User: A phenylalanine on a loop, just ahead of a helix, marks a site on the pyridoxamine 5'-phosphate oxidase-related FMN-binding protein from Actinomycetes. How does this 72-residue minibinder meet that site?

Target: MKLDSAGLQVLFPQECMALLATAPIGRIVFTDRALPAVQPVNFVLDGTDIVIRTTVGSKLAAATRRTIVAFEADDFDPQGRTGWSVTVVGHARAVDDPQEAARLAGLPLMPWAPGERDHFIVIEAEQVSGRRITGS

Starting binder: GPMTEHERRLAVAAVYLASIEAAIEERGEPEWEFVRTRFSARPPFVVLRNVRTGEEVVVEFPLAELEREAAQ

Predicted starting complex, target first:
């Protein structure tokens, strides 16, 4: 078991992605007009890609056209002081191809709001890191 | 029933991630660590770094081999 300098268990990429798949909500970190922005999102994994469903013309969609973003999910039990955090860094892109959008629409991903939310953002998982806190 | 494309992509991703872990283990612990990967590259690859020397290596994973393993 590998520990970092703060004593947290360092997770292998396989476990990181498995944990990420269990999280109900993640957070995308992106640049908006030269400032960092953080937005909670529903997501699903598609292979190693993170898929986010949003509205056409959203600030998120505009800010993520072929840019590097971070994505984070976690789950902590404050009573047991145990949990995990996974961070992904990679290129985000908007899905412009109608055939790809149609395929992604079949994923088990709830729209953020009711209605026609068929705009997708895909994050390629290029750097994957994670930590586990085990309680004492 | 037959696998959906989504299920197939998840299966291929699982094989890919396990192969990265195996590549690290083949090189010995704790001397190599994961740096980054790029599954969308052709071929997919991972970058590993030797923690003692700082040497970086690229390990490639031909997609057809990942797909064959995932189909078993």
């Amino acid at each position: 078991m590998k520990l970092d300098s703060a004593g947290l268990q360092v997770l292998f990429p396989q476990e990181c992605m498995a944990l990420l798949a269990t999280a109900p909500i993640g957070r995308i970190v992106f640049t908006d007009r030269a400032l960092p922005a953080v937005q909670p999102v529903n997501f699903v994994l598609d292979g190693t890609d993170i898929v986010i469903r949003t509205t056409v013309g959203s600030k998120l969609a505009a800010a993520t056209r072929r840019t590097i973003v971070a994505f984070e999910a976690d789950d902590f039990d404050p009573q047991g002081r145990t949990g995990w955090s996974v961070t992904v860094v990679g290129h985000a892109r908007a899905v412009d191809d109608p055939q790809e959008a149609a395929r992604l629409a079949g994923l088990p991903l709830m729209p953020w709001a009711p209605g026609e939310r068929d705009h997708f953002i895909v994050i390629e998982a290029e750097q994957v890191s994670g930590r586990r806190i085990t309680g004492s | 029933g037959p696998m959906t494309e989504h299920e197939r992509r998840l299966a291929v991703a699982a094989v890919y991630l396990a192969s990265i872990e195996a590549a690290i283990e083949e090189r010995g612990e704790p001397e190599w660590e994961f740096v980054r990967t790029r599954f969308s590259a052709r071929p997919p690859f991972v970058v590993l770094r030797n923690v003692r020397t700082g040497e970086e290596v690229v390990v490639e994973f031909p997609l057809a081999e990942l797909e064959r393993e995932a189909a078993q």

Reply: Every structure and binding effect here is a prediction, and nothing is measured. The binder's first helix runs from target L107, past D46 and G47, to F12. Its first strand pairs with the backbone of target E126. Each mutant is compared with the reference, meaning the best design so far.

User: What does L17Y do in the binder's helix?

Reply: Predicted binding is much stronger, and this mutant becomes the reference. Leucine lies against target P13, Q14 and M17. Tyrosine keeps those neighbours and also reaches T48, so its longer, flat side chain probably bridges the target's helix and loop. Binder F39 and S40 gain backbone hydrogen bonds to target E124.

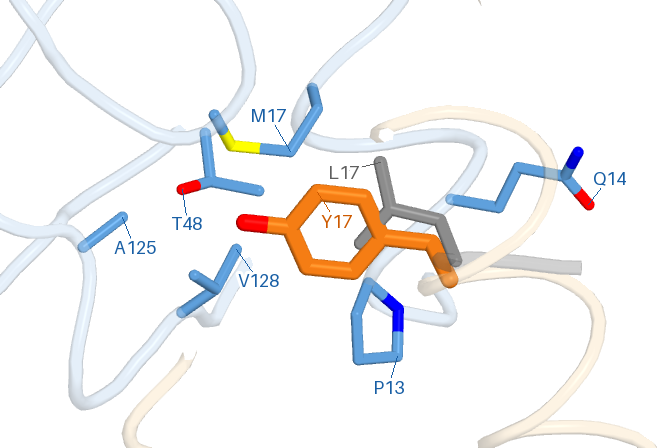
L17Y, with the old side chain gray, the new one orange, and target residues including P13, Q14, M17 and T48 blue. Only one of the repeated predictions is pictured each time, with dashes for its possible hydrogen bonds; the text goes by what most predictions agree on, which may be fewer bonds.

User: And Y17T at the same position?

Reply: It ranks far lower. The binder cannot be placed reliably, so its new contacts are unknown. Short, branched threonine presumably cannot span the surface that tyrosine covers.

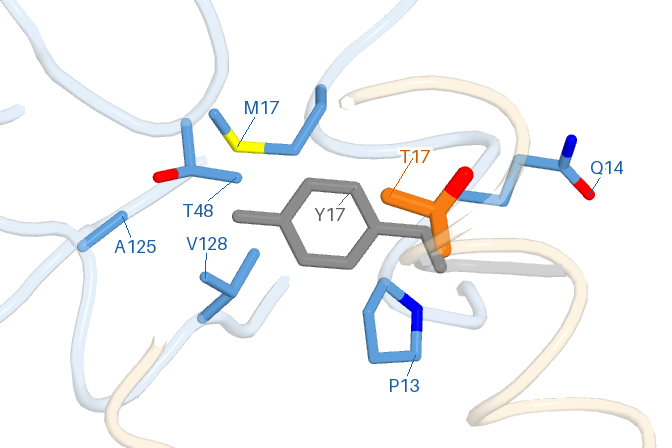
Y17T overlaid on the reference pose, near target P13, Q14, M17 and T48.

User: What about R38H in the strand?

Reply: The edit is predicted to be harmful. Arginine forms salt bridges with target E124 and E126, while histidine makes no lasting contact. It probably lacks both the reach and the dependable positive charge that suit these acids.

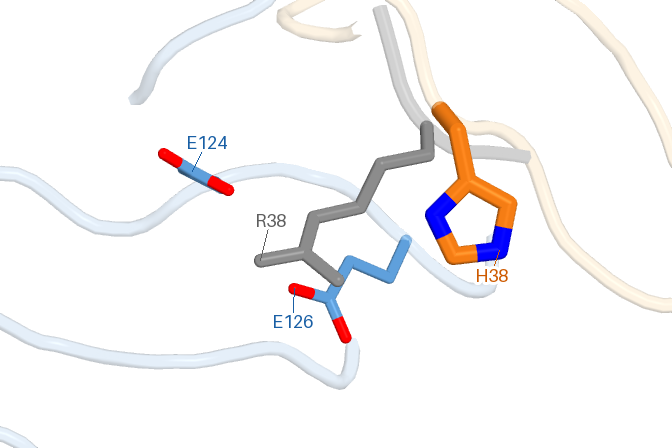
R38H beside target E124 and E126.

User: How do L10Q and F34A fare together?

Reply: They are predicted to be harmless but bring no gain, so the reference stays. On the helix, glutamine keeps leucine's contact with target L45, adds D46 and hydrogen-bonds to the G47 backbone. On the strand, alanine gives up phenylalanine's contacts with target Q127 and V128 and only grazes P13. Gain and loss may cancel.

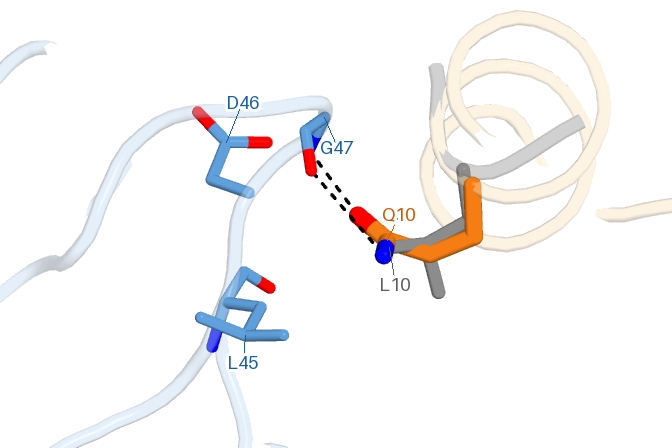
L10Q beside target L45, D46 and G47.

User: What happens with L10F and R38N?

Reply: Predicted binding is much weaker. Phenylalanine meets target A21 instead of L45, and neutral asparagine loses arginine's salt bridges to target E124 and E126. That loss echoes R38H, although either edit could contribute.

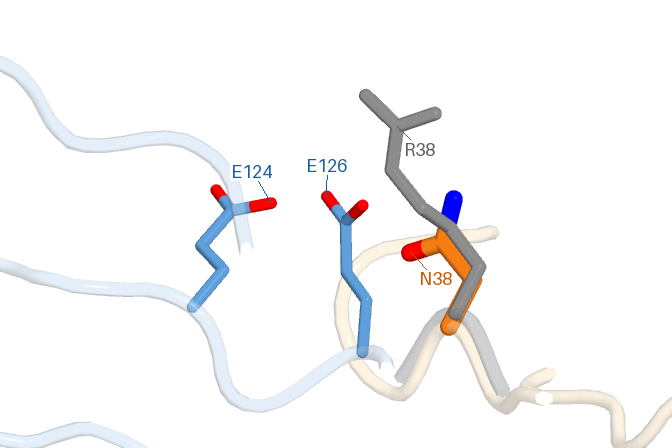
R38N with target E124 and E126.

User: And R36N with T37Y, both in the strand?

Reply: This mutant ranks lower. Binder position 36 only brushes target E126 and Q127 either way. Tyrosine preserves threonine's backbone pairing with target E126 and adds contacts with A125, Q127 and V128, but the binder loses a salt bridge and backbone hydrogen bonds to target E124. The added bulk may unsettle its neighbours.

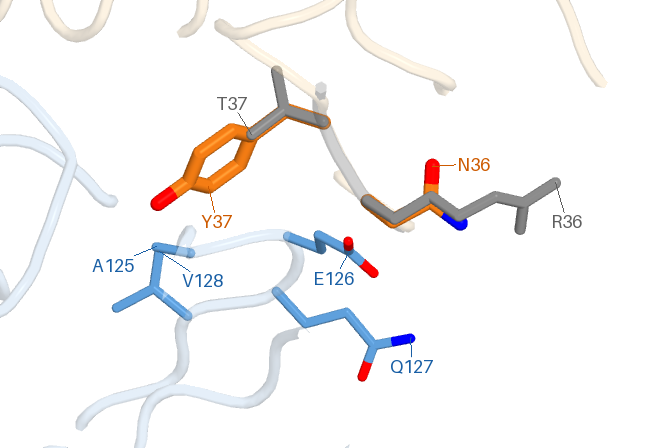
T37Y and R36N along target A125, E126, Q127 and V128.

User: What do A14G and E31D do?

Reply: Together they are predicted to be harmful. Binder position 14 skims target Q14 before and after, but glycine tends to destabilize helices. In the binder's loop, the shorter aspartate loses glutamate's salt bridge to target K2. Either effect might explain the drop.

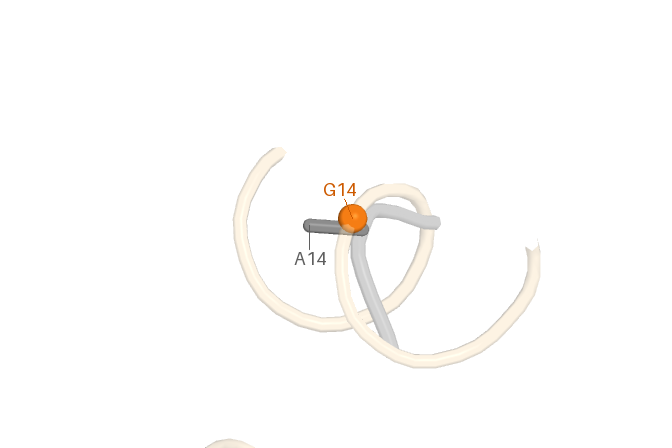
A14G, with no target residue near enough to be drawn.

User: How about H6W, early in the helix?

Reply: It ranks far below the reference. Histidine rests on target L107, whereas tryptophan meets V44 and P108 and the binder shifts. Binder R9 stops packing against target D46, and backbone hydrogen bonds to target E124 disappear. The larger ring apparently does not fit the original arrangement.

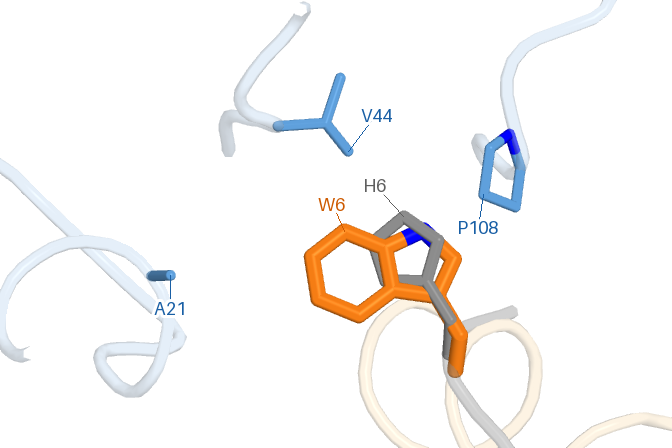
H6W near target A21, V44 and P108, with the old binder overlaid on the new pose.

User: What comes of F34W with F39K?

Reply: Much weaker predicted binding. Tryptophan retains target P13 and V128 but loses Q127. In the loop after the binder's strand, lysine keeps phenylalanine's contacts with target T48 and E124 and adds a salt bridge to D49. These contacts do not explain so large a drop.

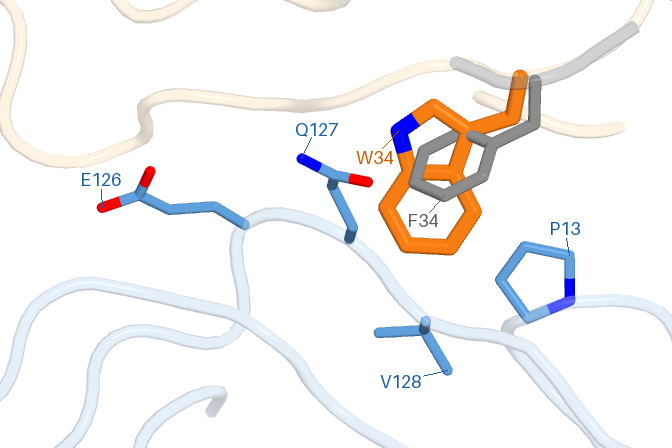
F34W among target P13, E126, Q127 and V128.

User: And F34A with R36L?

Reply: This pair ranks higher, and both edits enter the reference. Alanine again sheds most of phenylalanine's contacts, while leucine settles against target E126, which arginine only brushed. Binder I24 reaches target F12, and binder T37 hydrogen-bonds to the backbone of target A125. The strand may seat better, but neither edit is tested alone.

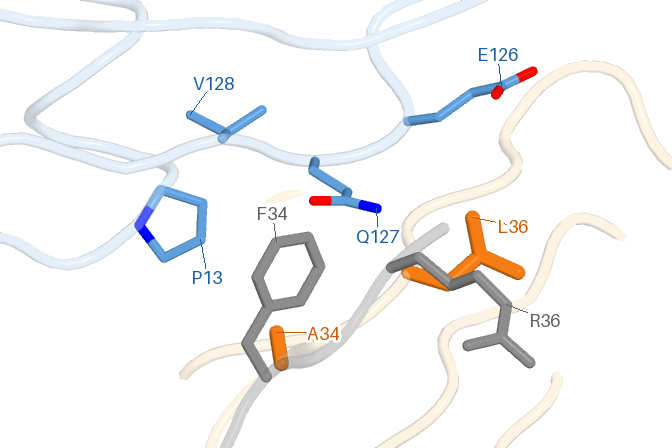
F34A and R36L with target P13, E126, Q127 and V128.

User: What does A13L do in the helix?

Reply: It is predicted to be very harmful. Alanine sits against target G47 and T48, and with leucine no dependable binding arrangement emerges. The helix probably passes so close to this loop that little more than a methyl group fits.

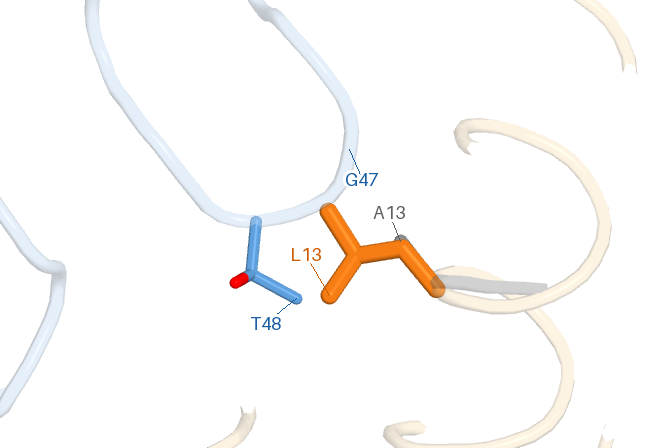
A13L overlaid on the reference pose, beside target G47 and T48.

User: How do R9T and E29D compare?

Reply: They rank far lower. On the helix, arginine forms a salt bridge with target D46, whereas threonine scarcely reaches D46 and G47. Binder loop position 29 has no regular partner in either form, so the lost charge pairing is the likelier cause, though it is not isolated.

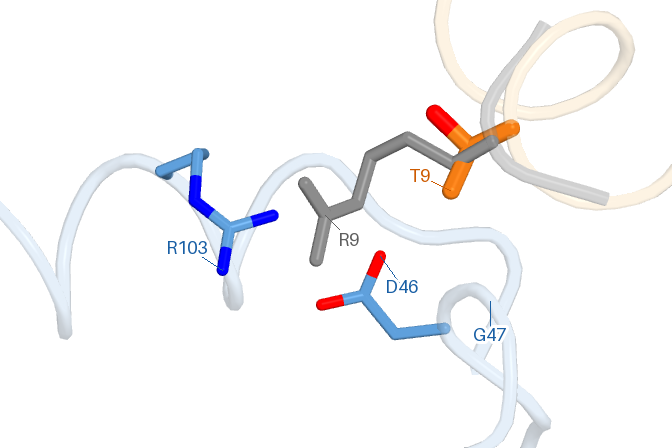
R9T near target D46, G47 and R103.

User: What about H6Y together with Y17I?

Reply: Binding is predicted to be far weaker. In the reference, binder H6 touches target L107 and P108, and binder Y17 spans target P13, Q14, M17 and T48. The mutant has no trustworthy placement. Both positions are sensitive to single edits, so both may contribute.

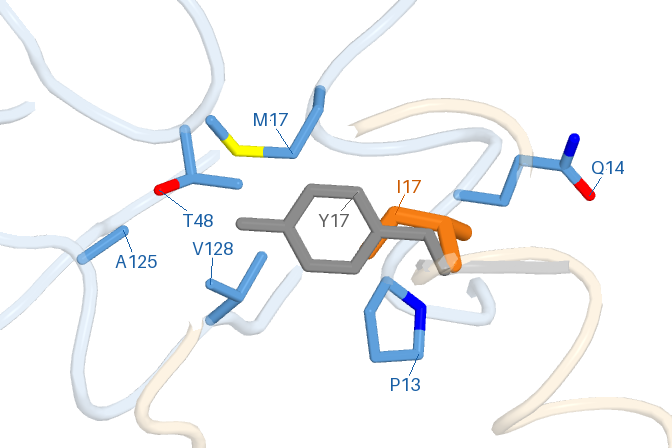
Y17I overlaid on the reference pose, near target P13, Q14, M17 and T48.

User: And L10Q with E21R?

Reply: The combination is predicted to be helpful and becomes the reference. Glutamine trades leucine's contact with target L45 for D46 and a hydrogen bond to the G47 backbone. Farther along the helix, arginine lies against target F12, as glutamate did, and adds a hydrogen bond to Q14. Binder H6 also gains one to target D46. These polar links plausibly secure the helix, though the credit cannot be divided.

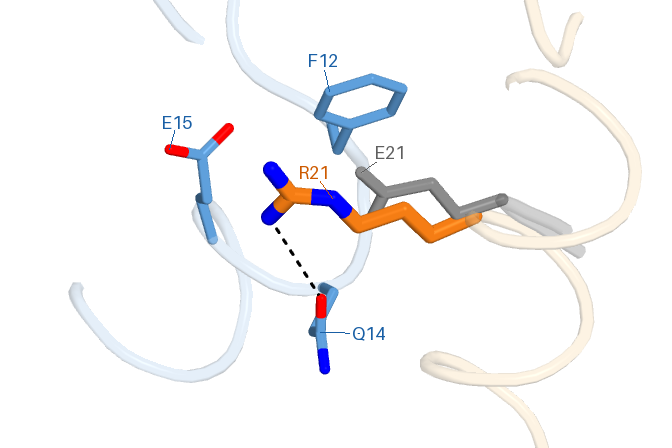
E21R beside target F12, Q14 and E15.

User: What happens with H6Q and F39Y?

Reply: Predicted binding weakens. Glutamine keeps target L107 but loses histidine's packing and hydrogen bond with D46, and binder R9 loses a salt bridge to target D49. Tyrosine rests on target T48 as phenylalanine does, which suggests that the cost arises around the acidic residues.

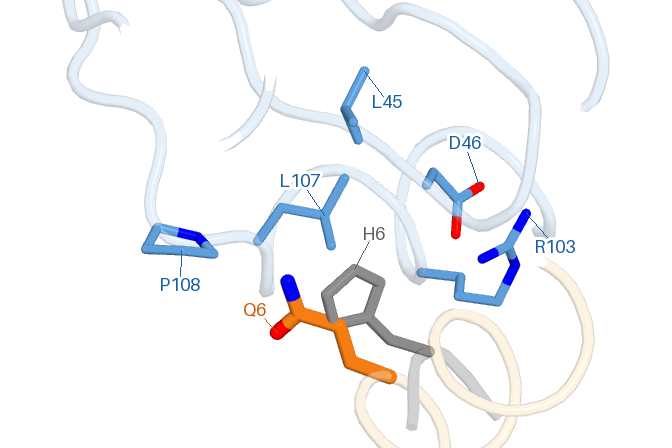
H6Q among target L45, D46, R103, L107 and P108.

User: How does Q10I with R38A fare?

Reply: It ranks much lower. The binder adopts a different pose, with isoleucine on target Q39 and P40 and alanine on target F76. Neither nonpolar side chain can replace the former hydrogen bond to target G47 or salt bridge to E126, which may help to orient the binder.

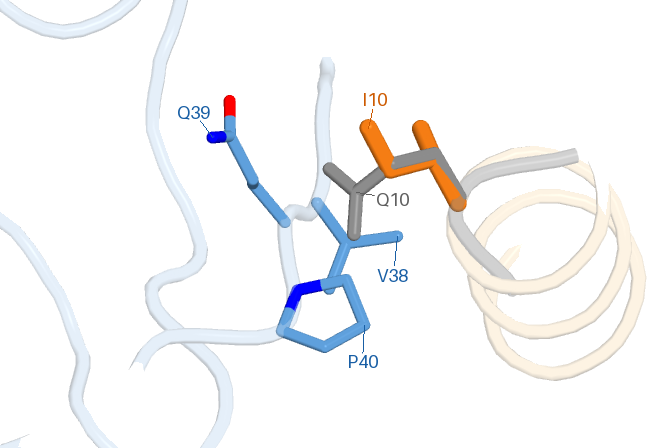
Q10I near target V38, Q39 and P40, with the old binder overlaid on the new pose.

User: What about Q10A and F39D?

Reply: These are predicted to be strongly harmful. The binder's position is too uncertain to read contacts from. Alanine cannot make glutamine's hydrogen bond to target G47, and aspartate replaces a ring resting on target T48 with a charge that nearby acids might repel.

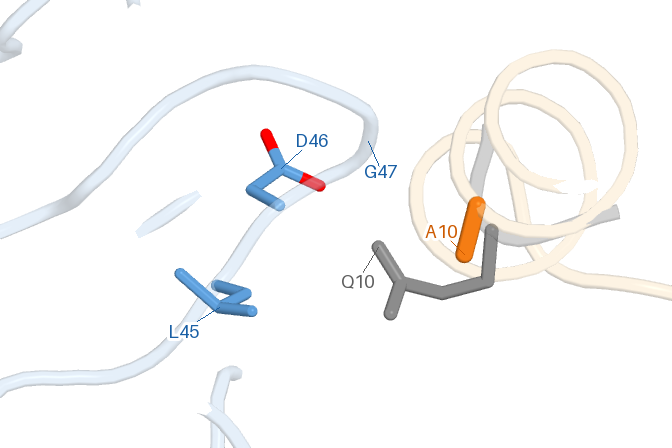
Q10A overlaid on the reference pose, beside target L45, D46 and G47.

User: And E31V with L36M?

Reply: Predicted binding is about unchanged, and the reference stays. Binder position 31 has no persistent contact here with either side chain. Methionine touches target E126 more lightly than leucine does, and binder T37 loses a hydrogen bond to it. New packing of binder R38 against that glutamate may compensate.

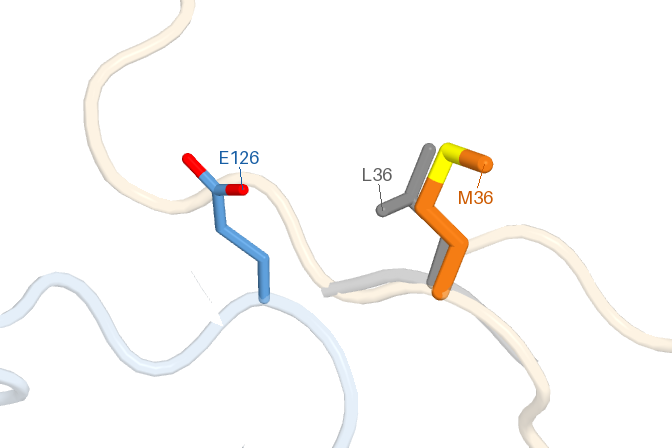
L36M beside target E126.

User: Which design ranks highest overall?

Reply: The one carrying L10Q, L17Y, E21R, F34A and R36L. It ranks far above the start, and its interface is predicted with confidence.

Its sequence: GPMTEHERRQAVAAVYYASIRAAIEERGEPEWEAVLTRFSARPPFVVLRNVRTGEEVVVEFPLAELEREAAQ

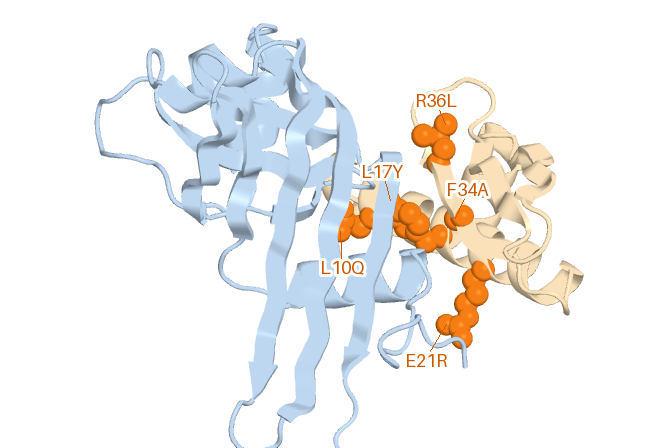
The whole final complex, with the target pale blue, the binder pale orange and side chains that differ from the start as orange spheres.

User: What does this target want from a binder?

Reply: The predictions favor a helix with tyrosine at position 17, spanning target P13, Q14, M17 and T48, and a small alanine at 13 against target G47 and T48. Around target D46, G47 and D49, they favor hydrogen bonding and positive charge from binder H6, R9 and Q10. Binder R21 and I24 cover target F12.

Along the strand, they favor backbone pairing between binder T37 and target E126, with a long, positive side chain at binder position 38. Binder F39 rests on target T48, while binder position 34 can do without its ring. Support for binder R9, Q10, R21, A34, L36 and F39 comes only from paired edits.

The predictions argue against bulky replacements at binder positions 6 and 13, short branched residues at 17, and removing the arginines that face the target's acids. Extra contacts alone are a poor guide, since a mutant can gain them in one place and lose hydrogen bonds nearby.